Sequence edits in a minibinder designed against a plant glutathione S-transferase

The target was a glutathione S-transferase from flowering plants (Mesangiospermae).

Target sequence: MAGAAEDMKVLGTKQSMFRQRVVWALKLKGVEYEFIEEDLVHKSSLLLALNPVHKKVPVLVHDGKPIAESKIILEYIDETWKERPLLPEDPRERANARFWAAFIDDKLMEASKKAFVSTGDDRAKAMESTMEGLKLLEQELQGKKYFSGDDGIGYLDIVAGWVAYWFQFIEEIGGFQVMESTKFPCLDAWIKNFLQVPSVEQSLPSPDELRNVFGAIRMAMQMK

Starting binder sequence: DDEIEERAKRVAAYLGDFLDEDELEEFLEHIEKKLQRSEDARSSGDPDDAMSPDDFDFAAELHDYIIEFMEKGDFPFRRRR

The predicted pose of the binder on its target:
């Protein structure tokens, strides 16, 4: 109770998949925090002081000291509170988790974003790239309940979490479909299992909020 | 009006979180073309091809907020890692 307001602040926006990673990690660790919502259009002097290099959210403030970049924040949280590890202890398994985390953000998210914003041949190409990325992620998941094993979600599951929740709205509003349960049975099962984890379920933004965000973007792009 | 401005500001913030700078510039060009087409349709063409007044105002406000955002400093167009 006292520790969260005292020592821990998370700067971000309520609908951000990247802020959500930090929230999930803190909940899994049982660490309380104060959420400070930022206006990304008119960034506060607080944000500019705390992350002057990238001037981005999320930012975790712990004992008055800022840490930026969601994946870096995840590792900081995992190293600071060692109970309930998010990353495996074995160095090879840690390297594998980081490899796939980078793939998810650098390749899969980029392809998904292009599929959402593009038309014609560019859109078709982006959809194909998204499908190829999902196939690779499906293979990595085979034989496991979660990316982090059978005992619970961990670092890679948290990084991949946008695939479980935000991606459905990207597809719905973008008017395309690449995630099909018959093509990706392991991912389909993982999505259902991930979204039922209490710390995940309790902190998801509402479907209507996400539909409103993506819908407004799509409508502006498709205005006559 | 204040509701349209507030919506445009929020959507601009969502776009800044979702799109990088190059993608935002492409989006701005897209909006600029639609605004121009709507004005052309209204003044000399078929007014049924023009945007509704509310849609036009929203697009214009969104456009202005994104430009202001890009001019005033760092723009959070890159995905966080």
């Amino acid at each position: 109770m006292a520790g969260a307001a005292e020592d821990m602040k998370v700067l971000g926006t309520k609908q951000s998949m990247f802020r959500q990673r930090v929230v999930w990690a803190l909940k899994l660790k049982g660490v309380e925090y104060e959420f400070i919502e930022e206006d990304l259009v008119h960034k506060s002097s607080l944000l500019l002081a705390l992350n002057p290099v990238h001037k981005k959210v999320p930012v975790l403030v712990h004992d008055g000291k800022p840490i930026a970049e969601s994946k870096i924040i995840l590792e900081y949280i995992d190293e600071t509170w060692k109970e309930r590890p998010l990353l495996p202890e074995d160095p090879r398994e840690r390297a594998n988790a980081r490899f796939w985390a980078a793939f998810i953000d650098d390749k899969l998210m980029e392809a998904s974003k292009k599929a959402f914003v593009s038309t014609g041949d560019d859109r078709a190409k982006a959809m194909e790239s998204t499908m190829e990325g999902l196939k690779l992620l499906e293979q990595e998941l085979q034989g496991k309940k979660y990316f982090s094993g059978d005992d619970g979600i961990g670092y890679l599951d948290i990084v991949a979490g946008w695939v479980a929740y935000w991606f459905q709205f990207i597809e719905e509003i973008g008017g395309f479909q690449v995630m099909e349960s018959t093509k990706f049975p392991c991912l389909d099962a993982w999505i259902k299992n991930f979204l039922q984890v209490p710390s995940v379920e309790q902190s998801l933004p509402s479907p209507d909020e996400l539909r409103n965000v993506f819908g407004a973007i799509r409508m502006a792009m498709q205005m006559k | 009006d204040d509701e349209i401005e507030e919506r445009a500001k929020r959507v601009a913030a969502y776009l800044g979180d979702f799109l990088d700078e190059d993608e935002l510039e492409e989006f701005l060009e897209h909006i600029e073309k639609k605004l121009q087409r709507s004005e052309d349709a209204r003044s000399s063409g078929d007014p049924d091809d023009a945007m509704s007044p509310d849609d036009f105002d929203f697009a214009a406000e969104l456009h202005d907020y994104i430009i202001e955002f890009m001019e005033k400093g760092d723009f959070p167009f890159r995905r966080r890692r």

Every structure and effect described here was predicted by computation, and none was measured.

The A59L mutant, edited in the binder's third helix, ranked level with the starting design, which remained the reference. Alanine had touched target M223, whereas the longer leucine lay against target A220. Nearby contacts were also exchanged, suggesting that the added bulk rearranged this patch without improving it.

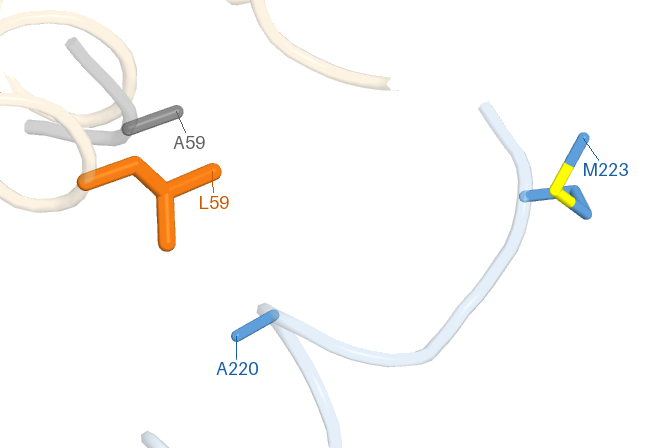
Binder edit A59L with target A220 and M223, showing the old side chain in gray, the new one in orange and target residues in blue. In every panel, a dashed line is a polar contact in that particular model; the discussion ignores those that don't recur across predictions.

G16I, in the first helix, was predicted to improve binding and became the reference. Glycine had made no consistent contact, while isoleucine rested against L40 and V41 in a target loop. The binder also shifted, bringing its V11, L15 and L19 against target V213, F116 and V117, respectively, although its F18 lost target F214. The gain may have come from covering the nonpolar loop residues, from the new seating, or from both.

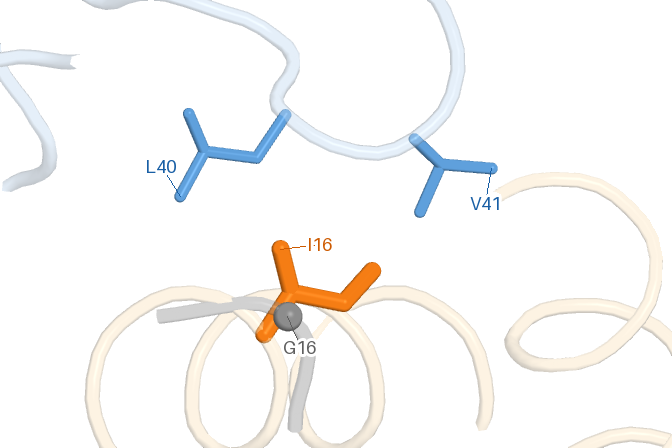
Binder edit G16I with target L40 and V41.

With Y14M, also in the first helix, predicted binding was essentially unchanged, and the edit was dropped. Methionine kept the tyrosine's contact with target F214 and added target Q15. A flexible nonpolar side chain could apparently stand in for the aromatic ring.

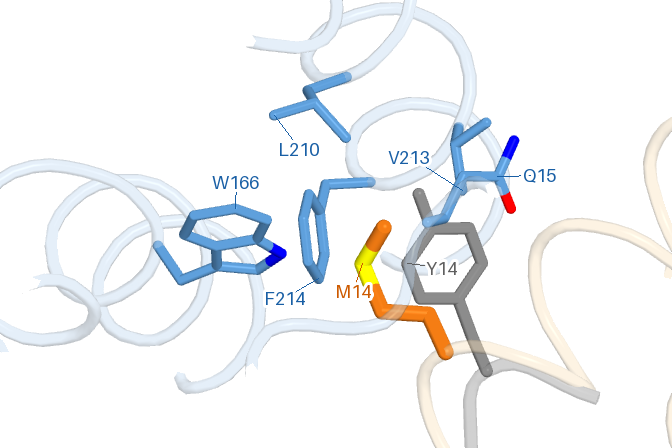
Binder edit Y14M with target Q15, W166, L210, V213 and F214.

The first-helix edit K9R left the modelled interaction about as strong as before and was not retained. Both positively charged side chains formed a salt bridge with target D39. Arginine gave up the lysine's contact with target V41 and hydrogen-bonded to target H42, a seemingly even trade.

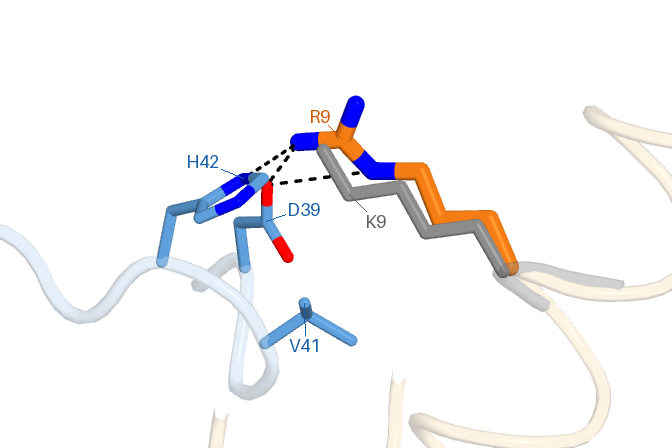
Binder edit K9R with target D39, V41 and H42.

R7L, earlier in the same helix, ranked alongside the reference and was set aside. Arginine had only grazed target A216, and leucine made fuller nonpolar contact with it. Elsewhere, the salt bridge between binder K9 and target D39 was among the contacts lost, which may have offset any benefit.

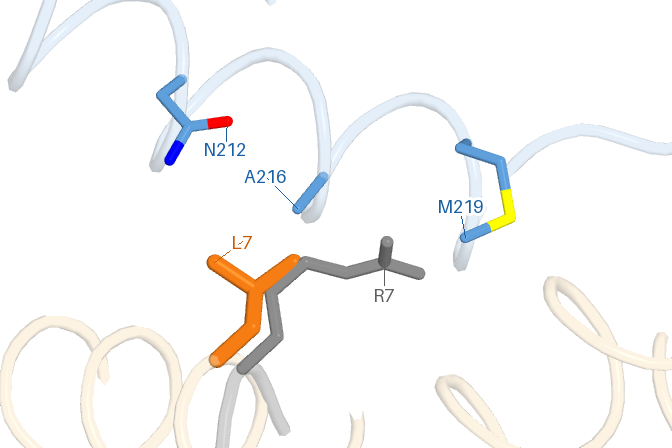
Binder edit R7L with target N212, A216 and M219.

The third-helix mutant F69Y was a better predicted binder, so the reference became G16I+F69Y. Tyrosine adds a hydroxyl to the ring, but both residues only brushed target L40 and K43. Farther away, binder D74 gained a salt bridge with target K55, and binder E68 lost its packing against target H42. The contacts at position 69 itself did not explain the improvement.

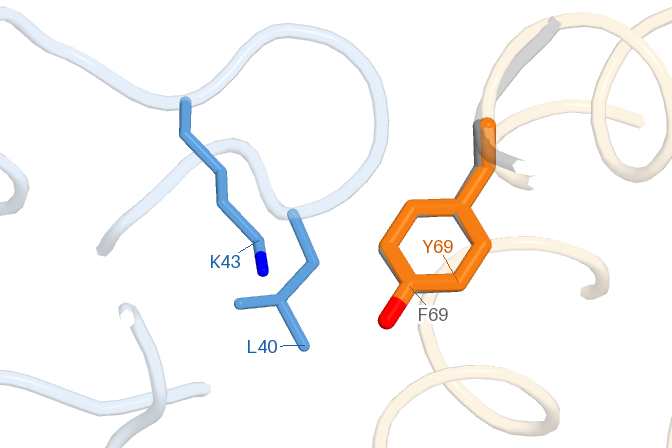
Binder edit F69Y with target L40 and K43.

D17E, in the first helix, was predicted to impair binding severely and was discarded. Aspartate had hydrogen-bonded to target S16 and rested against target L40. Glutamate kept that hydrogen bond but lay against target S16 and F18 instead of L40. The binder shifted, and its K9 lost contact with target V41 and H42. Because the charge was unchanged, the extra methylene group probably made the side chain too long for the original fit.

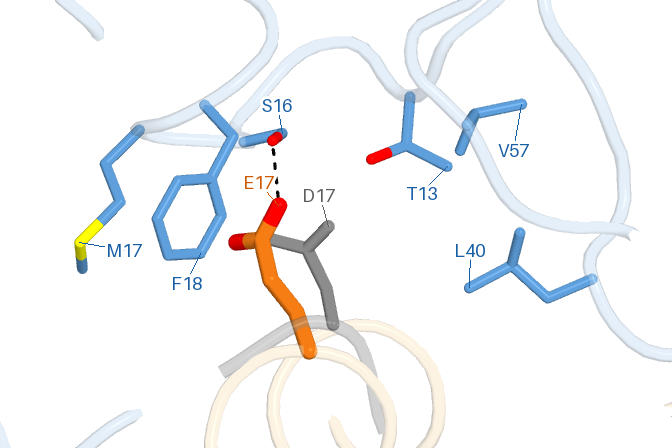
Binder edit D17E with target T13, S16, M17, F18, L40 and V57.

In the second helix, H30L made no appreciable difference to predicted binding, and the reference stood. Histidine had lain against target M221 and hydrogen-bonded to its backbone. The leucine side chain cannot form that bond and only skimmed target V117, T119 and M221, so the bond appeared dispensable.

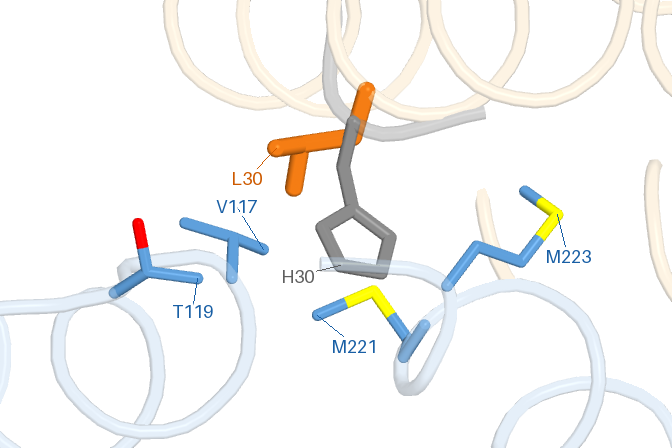
Binder edit H30L with target V117, T119, M221 and M223.

The D55W mutant, altered in the third helix, ranked about equal to the reference and was not kept. Tryptophan contacted target M219, as aspartate had, while binder F58 lost its contact with that methionine. The large ring may simply have taken over surface that the binder already covered.

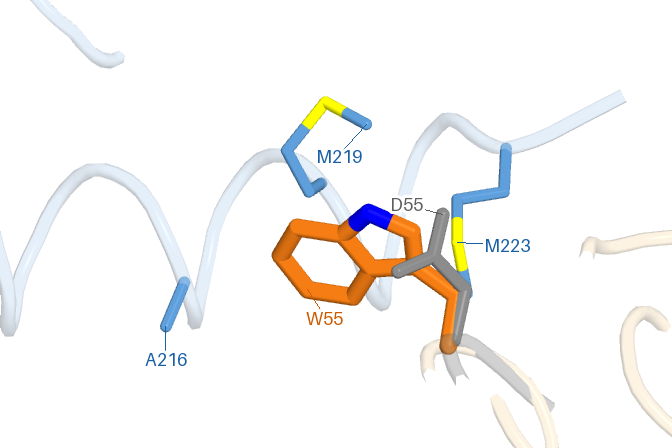
Binder edit D55W with target A216, M219 and M223.

The modelled interaction held steady with the second-helix edit E23T, which was not carried forward. Glutamate had formed a salt bridge with target K113 but also sat near the negative charge of target E110. The short, neutral threonine touched target V117 instead. Losing an attraction and a repulsion together plausibly left little net change.

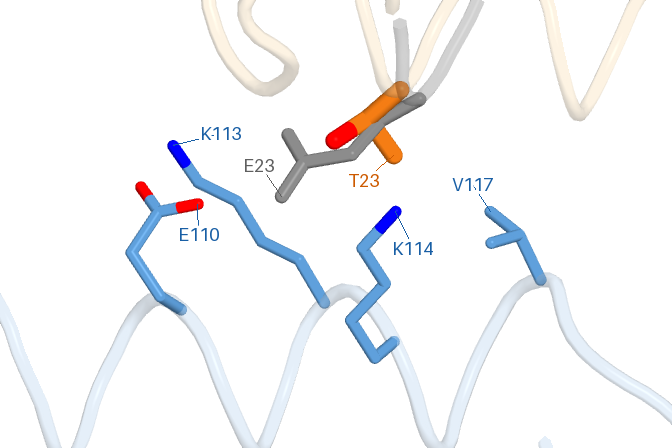
Binder edit E23T with target E110, K113, K114 and V117.

F77Y, in the binder's C-terminal loop, was predicted neither to boost nor to diminish binding and was left out. Phenylalanine had made only glancing contact with target V53, and tyrosine found no lasting partner, consistent with a peripheral position.

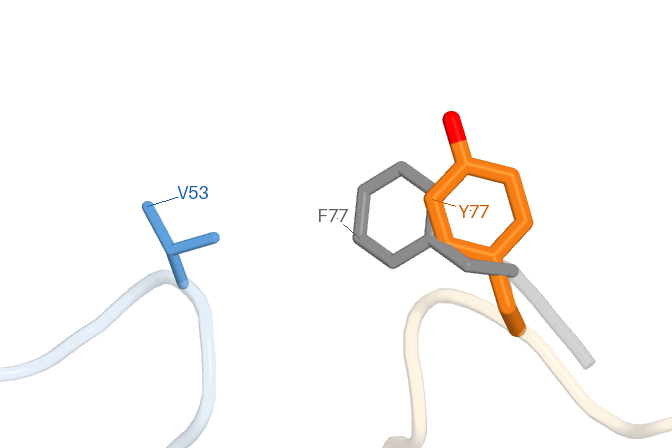
Binder edit F77Y with target V53.

The first-helix mutant D17Q ranked far lower than the reference and was rejected. Aspartate had engaged target S16 and L40, but the glutamine mutant could not be placed reliably on the target, leaving no new contacts to interpret. Glutamine shares glutamate's extra length and lacks its charge. Together, the two substitutions suggested that this site favored aspartate's short reach, with charge possibly contributing as well.

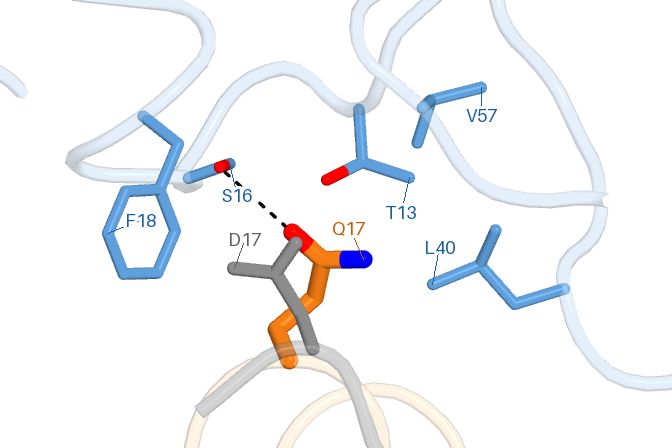
Binder edit D17Q with target T13, S16, F18, L40 and V57.

F18Y, at the end of the binder's first helix, gave a comparable predicted binder and was not adopted. Like phenylalanine, tyrosine lay against target M17 and K113 and kept a backbone hydrogen bond to K113, but it no longer packed against target I170. The polar hydroxyl seemed to offer nothing in these largely nonpolar surroundings.

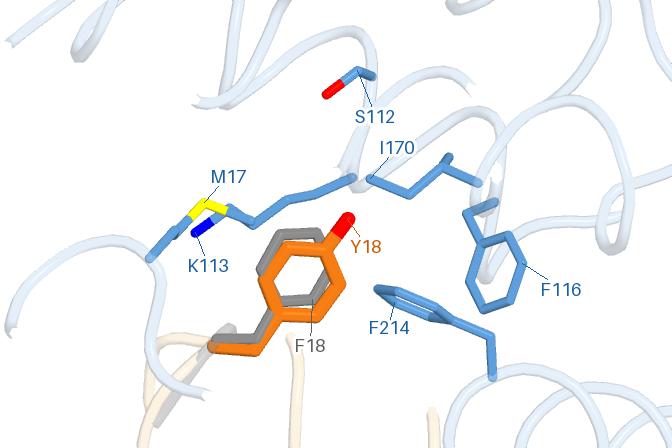
Binder edit F18Y with target M17, S112, K113, F116, I170 and F214.

With F18W at the same position, the modelled interaction became much stronger, and the edit joined the reference. Tryptophan preserved the phenylalanine's contacts with target M17, K113 and I170, along with the backbone hydrogen bond, and also reached target F116 and F214. Elsewhere, binder A59 gained contact with target A220, and binder L19 lost target V117. The larger indole probably filled a hydrophobic pocket that neither phenylalanine nor tyrosine could fully occupy.

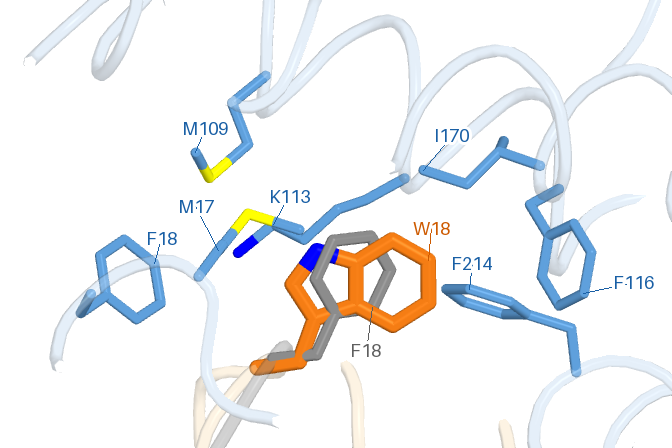
Binder edit F18W with target M17, F18, M109, K113, F116, I170 and F214.

Y65F, in the third helix, ranked on a par with this new reference and was not retained. Either ring rested against target V41, suggesting that the tyrosine hydroxyl contributed little.

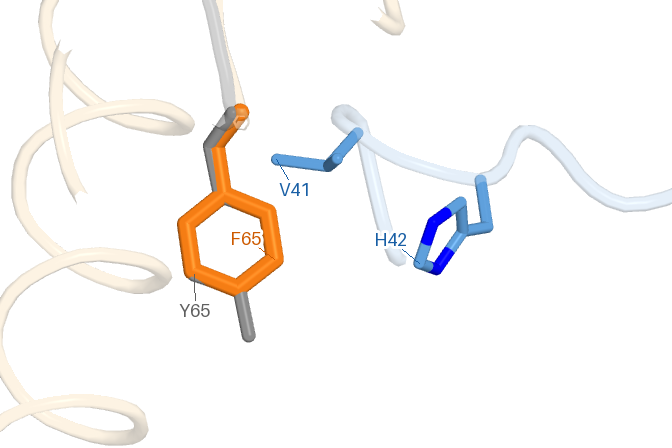
Binder edit Y65F with target V41 and H42.

The best design overall was G16I+F18W+F69Y, a far better predicted binder than the starting design, with a confidently modelled interface.

Final binder sequence: DDEIEERAKRVAAYLIDWLDEDELEEFLEHIEKKLQRSEDARSSGDPDDAMSPDDFDFAAELHDYIIEYMEKGDFPFRRRR

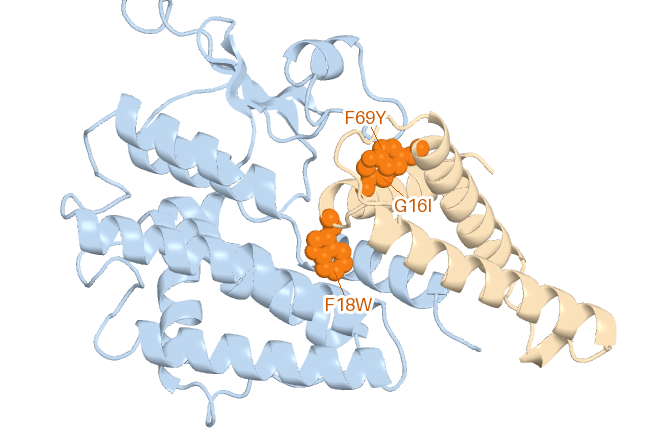
The final complex, with the target in pale blue, the binder in pale orange and the side chains of G16I+F18W+F69Y as orange spheres.

For this target, the predictions favored a binder built around three consecutive first-helix positions. These were a branched hydrophobic isoleucine at 16 against target L40 and V41, a short aspartate at 17 hydrogen-bonding to target S16, and a large tryptophan at 18 among target M17, K113, F116, I170 and F214. They also favored tyrosine over phenylalanine at binder position 69, for reasons that remained unclear. Around this core, the final model paired a positive side chain at binder position 9 with target D39 and placed nonpolar binder residues V11, L15, F27, I31 and F58 along the target helix from A216 to M221, although those nonpolar positions were never varied.

The clearest change to avoid, according to the predictions, was lengthening binder D17, even with its charge preserved. The substitutions tried at binder positions 7, 9, 14, 23, 30, 55, 59, 65 and 77 were tolerated without benefit. Added hydrophobic bulk was thus favored selectively, at the target's L40 and V41 loop and in the pocket beside its F116, and brought no predicted gain near target M219 and A220.